The target is a polyketide cyclase/dehydrase/lipid transport protein from Actinomycetes.

Target sequence: MNVVLTGKLTVARPPEQAFELFTARGEERWVPGWQPRFPAPAPDDSAPGTVFETSADGRTTTWVVADRTPGRRVRYARVLPGVTAGTVTVELAEGAGGHSDVTVTYELTALTAAAEPELREFAAGYAGMLRHWSDAIAAALTEMDGGE

Starting minibinder: SERERQEKELEEYLKKLRELSPRAYKAAMRFKKGYIEDGGSEQSFKFLYKYAKWMLEKVLKRRAQ

A model of the two together, with the target as the first chain:
């Protein structure tokens, strides 16, 4: 089973600034519980070839930066062993009023038949997930603008 | 049940957020609005719960400094 899921959201920053929200460390600002771990030093955490791990619900996902165009695009290989593997691509374009139009694409393959129900549920909820991303990012940006 | 426990915890998290940080409370309530608009879906509830808990932890850590 393979799915390709594409959706859009708007970020209230131009692409060069908005891009920073989609790096491994940048996602700590708005993703609940996101704590990337780097097995090797990664001063540039979006450099192609960078590896990091995240954990959720007792499971660890391995990420590899597959390619990057600064301020415009980043692609990750994403592996959840025994469950799913594929890519996540974030693409940014200039939008109205100094905002960014962000396109997020998940392409995932179930690694076992037992993982297919979970992948179907992920696909069914994809639009809702991106609405939650949009709300979390908006809240994080408001906190930055209003200071402490 | 687990869902009932989390619903009670969520109400307590939102109450504390309202008292400690009106801005953080407004952010969490945006997620609650989305949960209601989605018809109370399990996915939206889980995200709302995680977000409210995480935001309260951040607010409490900041105030302890």
């Amino acid at each position: 089973m393979n799915v390709v899921l594409t959706g859009k959201l708007t970020v209230a920053r131009p692409p060069e600034q908005a891009f920073e929200l989609f790096t491994a460390r940048g996602e700590e600002r708005w993703v609940p519980g996101w704590q990337p771990r780097f097995p090797a030093p990664a001063p540039d955490d979006s450099a192609p070839g960078t590896v990091f791990e995240t954990s959720a619900d007792g499971r660890t996902t391995t990420w590899v930066v597959a390619d990057r165009t600064p301020g415009r695009r980043v692609r990750y290989a994403r592996v959840l062993p025994g469950v799913t593997a594929g890519t996540v691509t974030v693409e940014l374009a200039e939008g109205a009023g100094g905002h960014s139009d962000v396109t997020v694409t998940y392409e995932l393959t179930a690694l076992t038949a037992a993982a297919e129900p979970e992948l179907r549920e992920f696909a069914a909820g994809y639009a809702g997930m991106l609405r939650h991303w949009s709300d979390a990012i908006a809240a994080a940006l408001t906190e930055m603008d209003g200071g402490e | 049940s687990e869902r009932e426990r989390q619903e009670k915890e969520l109400e307590e998290y939102l109450k504390k957020l309202r008292e400690l940080s009106p801005r953080a409370y407004k952010a969490a309530m945006r997620f609650k609005k989305g949960y209601i608009e989605d018809g109370g879906s399990e996915q939206s509830f889980k995200f709302l719960y995680k977000y409210a808990k995480w935001m309260l932890e951040k607010v409490l850590k900041r105030r302890a400094q």

The structures here are computed, so every effect on binding is a prediction rather than a measurement.

The first mutant is Gln43→Tyr, in the binder's third helix, where the glutamine rests on target Gly125 and hydrogen-bonds to its backbone. Per the model, the substitution probably lowers affinity, and the starting design remains the parent. The tyrosine leaves Gly125 for target Met129 and His132, perhaps because a rigid ring fits poorly where the slimmer amide lay.

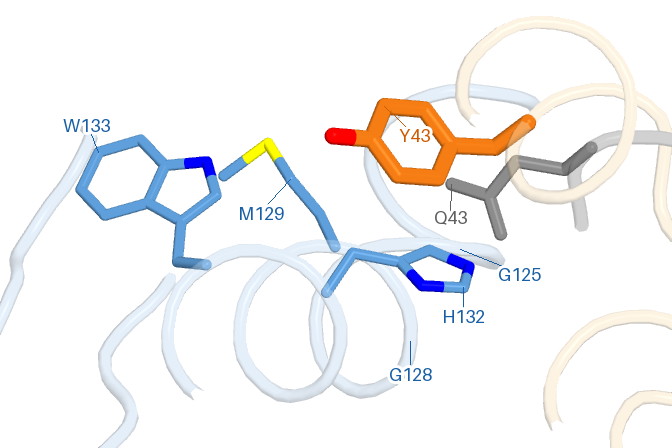
Gln43→Tyr near target Gly125, Met129 and His132, with the old side chain gray, the new one orange and target residues blue. Each close-up shows one of several predicted models, with close polar atoms joined by dashes; the discussion ignores those that don't recur across predictions.

Gly34→Arg adds a side chain to the second helix, at a position with no lasting target contact. The change is predicted to help binding greatly, and this mutant becomes the parent. The arginine lies along target Arg131 and His132 and forms a salt bridge with target Asp135. Filling this space probably outweighs both the like charge of Arg131 and the loss of that residue's salt bridge to binder Asp38.

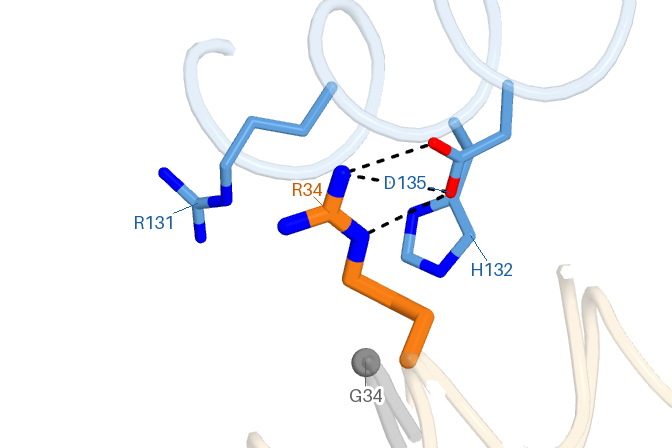
Gly34→Arg with target Arg131, His132 and Asp135.

Phe31→Ala/Arg34→Gly removes that arginine along with a ring that covers target His132, Asp135 and Ala136. As far as predicted binding goes, the pair is detrimental. Both small residues only graze the target, and binder Asp38 regains Arg131. Losing the arginine could explain the drop, so the alanine's own effect is unclear.

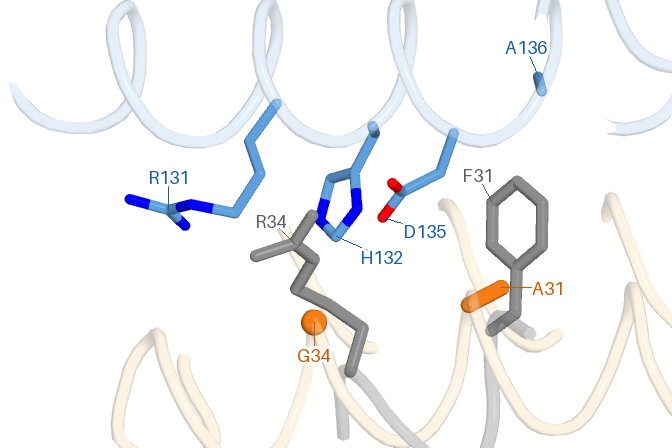
Phe31→Ala/Arg34→Gly with target Arg131, His132, Asp135 and Ala136.

Arg34→Phe/Lys46→Pro/Phe47→Met replaces the arginine and two third-helix residues: Lys46, which brushes target Glu121, and Phe47, which sits against target Met129 and His132. The model suggests that affinity falls sharply. It finds no reliable placement for the binder, leaving no contacts to interpret. Proline within a helix is a plausible culprit, though the other substitutions may contribute.

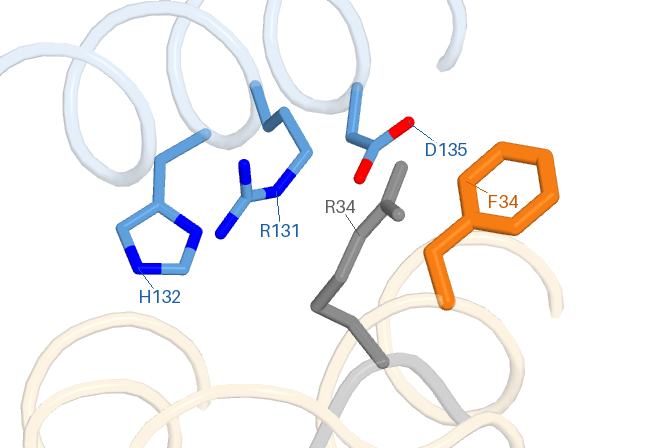
Arg34→Phe with target Arg131, His132 and Asp135.

In Gln43→Ser/Arg62→Tyr, the outgoing glutamine touches target Gly128 and bonds to the Gly125 backbone, while the arginine pairs with target Glu143. The change is expected to hurt binding. Serine only skims target His132, tyrosine finds no stable partner, and binder Phe31 and Arg34 slip off His132. The cost may come from this wider loosening rather than from any one bond.

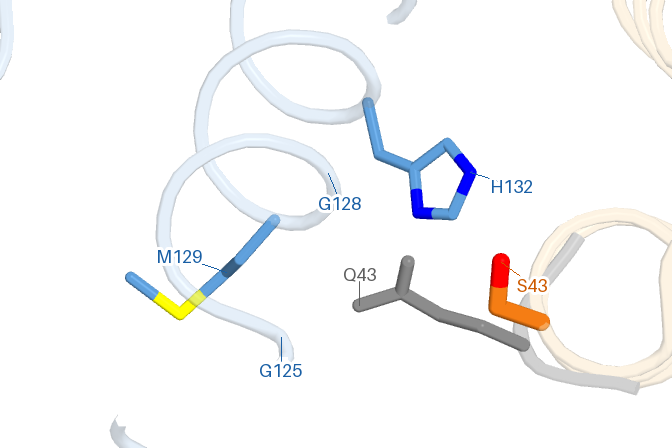
Gln43→Ser with target Gly125, Gly128, Met129 and His132.

Arg23→Tyr/Arg30→Phe/Phe47→Leu alters an arginine bonded to the backbone of target Gly146, another lightly touching the target helix from Asp135 to Thr142, and the ring on target Met129 and His132. For modelled binding, the combination is strongly detrimental. Tyr23 rests on Gly146 and Phe30 on target Ala138 and Ala139, while Leu47 keeps only His132. Binder contacts grow around target Ala139 to Glu143 and fade at Gly125 and Val31, suggesting an unfavorable shift of the whole binder.

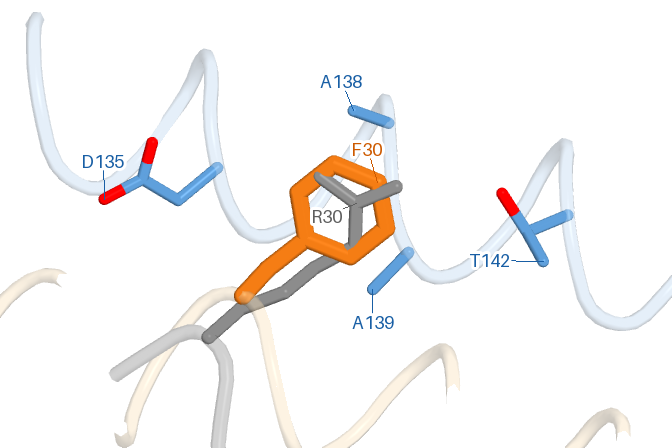
Arg30→Phe with target Asp135, Ala138, Ala139 and Thr142.

Phe31→Leu/Tyr51→Asn replaces two rings, the first on target His132, Asp135 and Ala136, the second on target Pro32 and Ala136. Per the model, affinity probably drops steeply. Leucine contacts Asp135 and Ala139, asparagine makes only glancing contacts, and binder Arg34 leaves target Arg131 and His132. A small polar group is probably poor cover for proline and alanine, although the two substitutions cannot be separated.

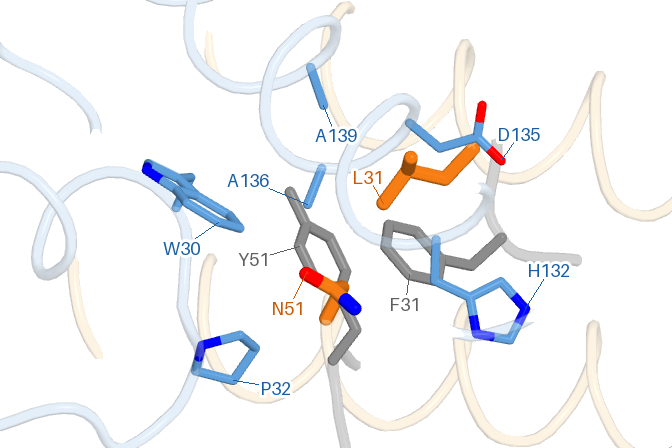
Phe31→Leu/Tyr51→Asn with target Pro32, His132, Asp135, Ala136 and Ala139.

Arg23→Gln/Phe47→Tyr changes the arginine bonded to target Gly146 and adds a hydroxyl to the ring on target Met129 and His132. The change is predicted to help binding, and both substitutions pass into the parent. Glutamine lies loosely by target Thr142, Gly147 and Glu148, while tyrosine keeps the phenylalanine's partners. These contacts do not explain the gain.

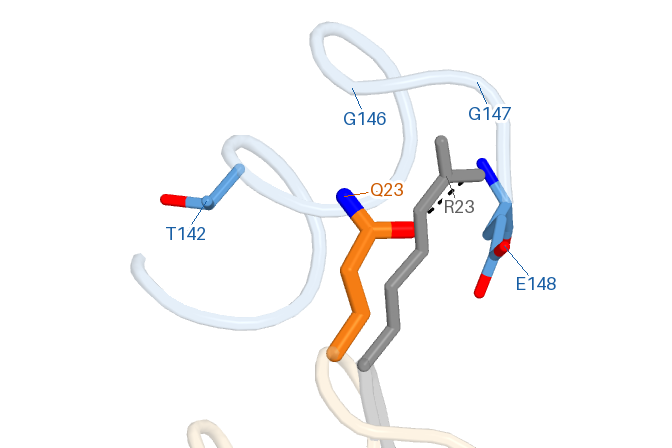
Arg23→Gln with target Thr142, Gly146, Gly147 and Glu148.

Phe31→Ala/Tyr47→Trp/Met55→Gln trims the ring on target His132, Asp135 and Ala136, enlarges the one on target Met129 and His132, and replaces a methionine that has no regular target contact. In terms of computed binding, the set is beneficial, and all three are carried forward. Tryptophan spans target Pro32, His132 and Trp133, while Ala31 grazes His132 and Gln55 stays off the target. Binder Asp38 and Lys50 form salt bridges with target Arg131 and Asp57, and binder Gln43 loses its backbone bond but rests on target Gly125. The broad indole may link the target's loop and helix, with alanine making room, but no mutant isolates that effect.

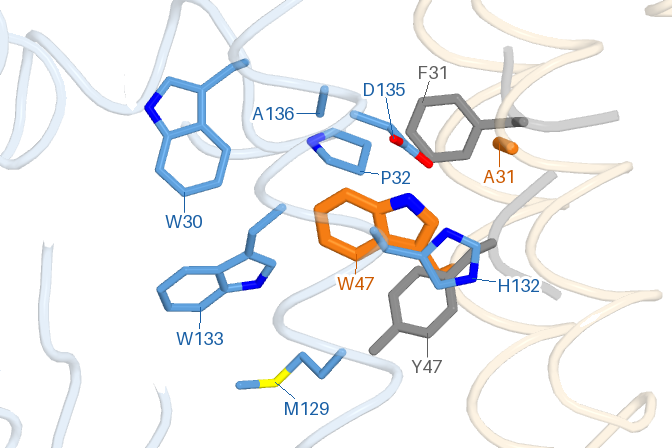
Phe31→Ala/Tyr47→Trp with target Pro32, Met129, His132 and Trp133.

Glu42→His changes a third-helix residue in faint contact with target Glu121. The model indicates that affinity is probably unaltered, so the parent stays. Histidine is just as peripheral, which may be why removing a like charge matters little. The salt bridge from binder Arg62 to target Glu143 also lapses, without apparent cost.

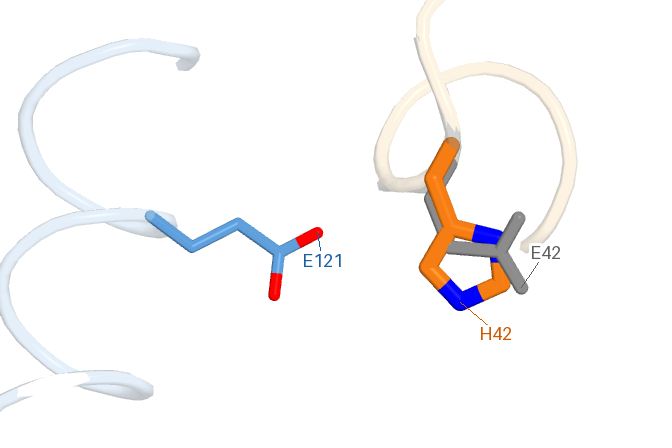
Glu42→His with target Glu121.

Arg34→Tyr/Tyr35→Ser exchanges the arginine on target Arg131, His132 and Asp135, plus a neighbor that skims His132. The change is expected to hurt binding. Tyr34 touches only Asp135, and Ser35 stays marginal. A ring at 34 seems less able than a flexible chain to follow this surface, though losing the binder's Tyr35 could also matter.

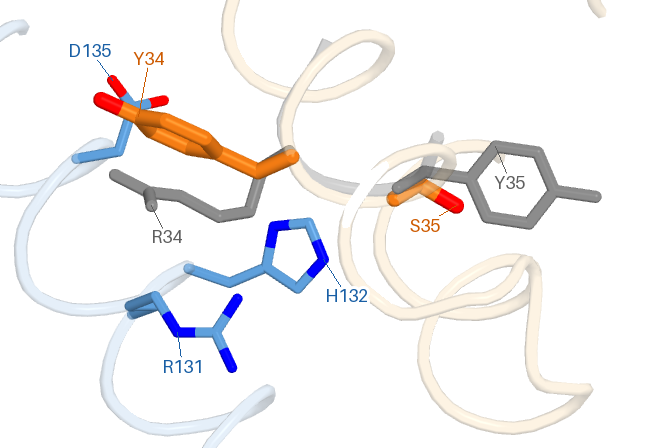
Arg34→Tyr/Tyr35→Ser with target Arg131, His132 and Asp135.

Arg34→Thr/Trp54→Leu/Arg62→Pro replaces the same arginine, the tryptophan lying across target Arg29, Trp30 and Pro32, and the arginine paired with target Glu143. Where predicted binding is concerned, the trio is detrimental. Threonine retains only target His132, leucine only Pro32, and proline nothing. Reduced coverage of both helix and loop is a likely reason.

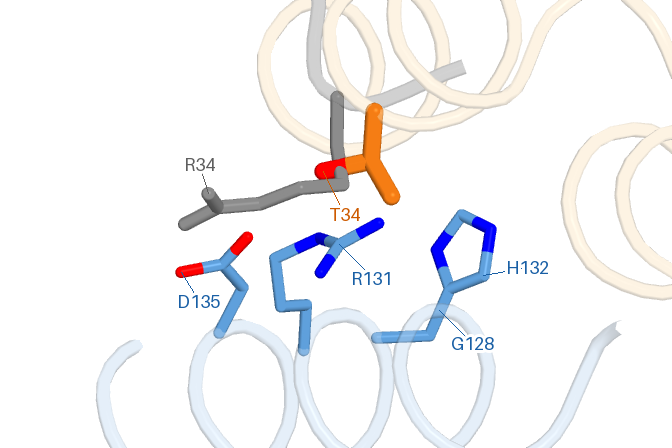
Arg34→Thr with target Arg131, His132 and Asp135.

Ala31→Lys/Gln43→Lys/Arg62→Asp puts charges where alanine grazes target His132 and glutamine meets target Gly125, and reverses the charge facing target Glu143. Per the model, affinity probably falls a long way, and the binder has no dependable bound position. Lysine might crowd the neighborhood of binder Trp47, and aspartate might repel Glu143, but there are no contacts to confirm either idea.

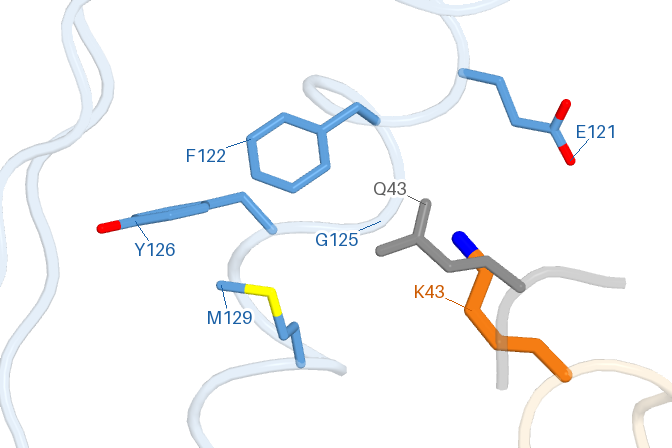
Gln43→Lys with target Glu121, Phe122, Gly125 and Met129.

Arg30→Met/Arg34→Gln neutralizes two second-helix arginines, the first resting on target Asp135, the second bridging to it and lying along target Arg131 and His132. The change is predicted to be neutral for binding and is not kept. Methionine still meets Asp135, and glutamine keeps Arg131 and His132 without the salt bridge. Reach may therefore matter more than charge at 34, or relief from repulsion by Arg131 may offset the lost bridge.

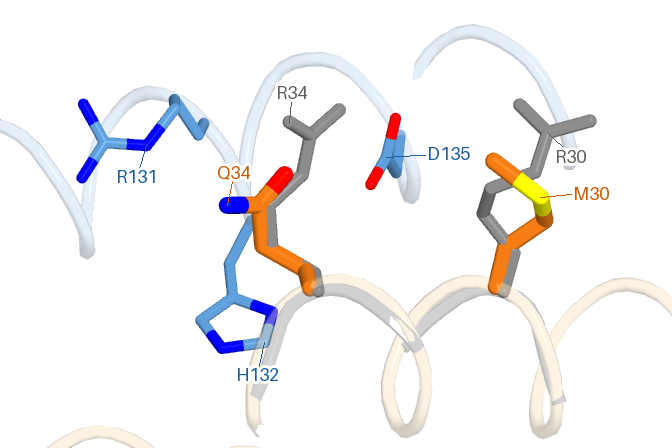
Arg30→Met/Arg34→Gln with target Arg131, His132 and Asp135.

Ala27→Thr/Trp47→Phe/Trp54→Glu alters an alanine just touching target Ala139 and both binder tryptophans, one on target Pro32, His132 and Trp133, the other on target Arg29, Trp30 and Pro32. For computed binding, this is highly detrimental. Threonine settles against Ala139, but Phe47 trades Trp133 for target Ala136, and Glu54 holds only Pro32. Binder Tyr51 also loses Ala136. Thinning the aromatic cover and placing a carboxylate against a nonpolar proline probably account for much of the loss.

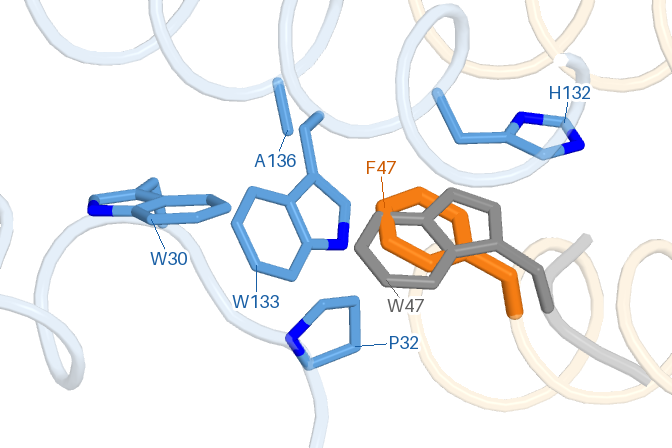
Trp47→Phe with target Pro32, His132, Trp133 and Ala136.

Asp38→Asn/Glu42→Ser/Gln43→Ser changes the residue salt-bridged to target Arg131, the one brushing target Glu121 and the one resting on target Gly125. According to the model, affinity probably stays about the same, and the parent is retained. Asparagine hydrogen-bonds to Arg131 and the backbone of target Gly128, while both serines touch only lightly. The new bonds may compensate for the lost ones, and serine at 43 is evidently tolerable in this setting.

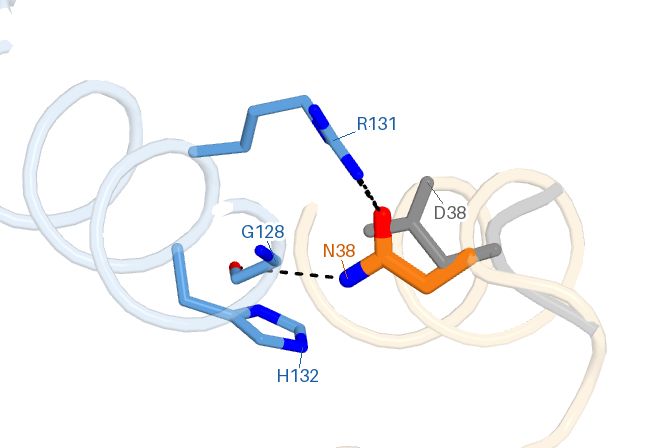
Asp38→Asn with target Gly128, Arg131 and His132.

Gln23→Met/Tyr51→Phe replaces the glutamine on target Gly147 and removes the hydroxyl from the ring on target Pro32 and Ala136. The change is modelled as neutral for binding and is not adopted. Phenylalanine keeps both partners, suggesting that the ring is what counts. Methionine spreads over target Thr142, Glu143, Gly147 and Glu148 with no net benefit, perhaps because this end of the target is mobile.

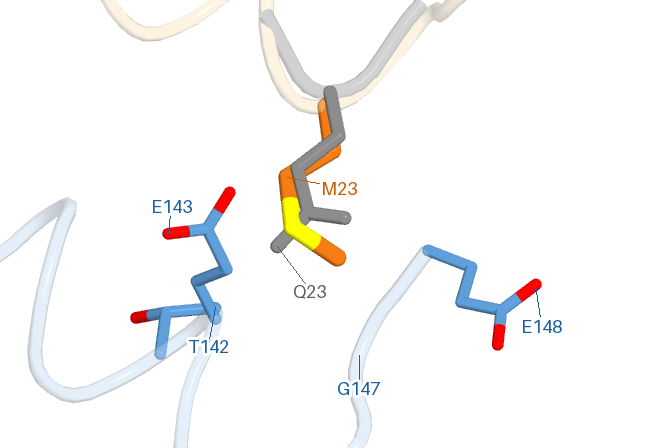
Gln23→Met with target Thr142, Glu143, Gly147 and Glu148.

Gln23→Lys puts a positive charge on the residue touching target Gly147. As far as expected binding goes, the substitution is neutral, and the parent stands. Lysine forms a salt bridge with target Glu148, while binder Arg62 loses its bridge to target Glu143. One exposed ion pair may simply replace another.

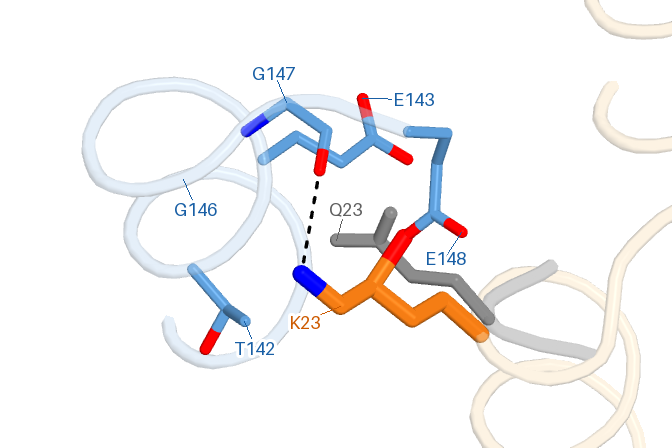
Gln23→Lys with target Glu143, Gly147 and Glu148.

The best design overall carries Arg23→Gln/Phe31→Ala/Gly34→Arg/Phe47→Trp/Met55→Gln. It is predicted to bind far better than the starting design, with a confidently modelled interface.

Final sequence: SERERQEKELEEYLKKLRELSPQAYKAAMRAKKRYIEDGGSEQSFKWLYKYAKWQLEKVLKRRAQ

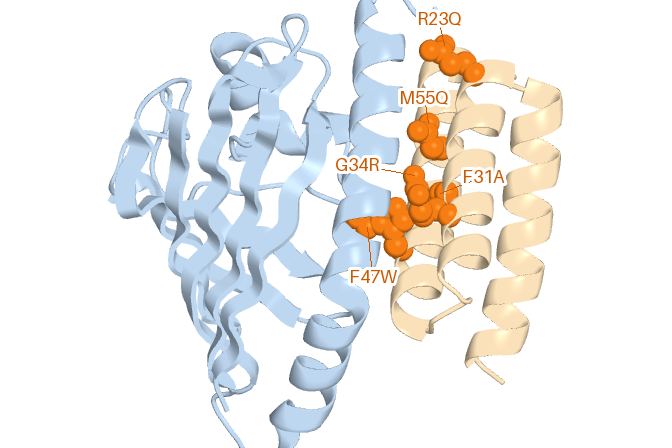
The final complex, with the target pale blue, the binder pale orange and side chains that differ from the start as orange spheres.

The predictions favor a binder that covers both the target's Pro32 loop and its His132 helix. Position 34 has the clearest evidence: it wants a long, flexible polar side chain that reaches target Arg131 and His132. Arginine gives the only large gain traceable to one substitution, and glutamine appears to serve too. On the third helix, the favored set is tryptophan at 47 against target Pro32, His132 and Trp133, tyrosine or phenylalanine at 51 against Pro32 and Ala136, and tryptophan at 54 across Arg29, Trp30 and Pro32. Alanine at 31 suits this set, though the support for all four positions comes from combined substitutions.

Polar contacts surround that core: binder Asp38 with target Arg131, Ser44 with His132, Lys50 with Asp57, and Lys58 and Arg62 with Glu143. Those from 38 and 62 look replaceable, and positions 23 and 42 tolerate the changes tried in the final design. The predictions argue against tyrosine at 43 and, less firmly because other substitutions came with them, against short or aromatic residues at 34, nonaromatic residues at 47, 51 and 54, lysine at 31 or 43, an acid at 62, and proline in the third helix.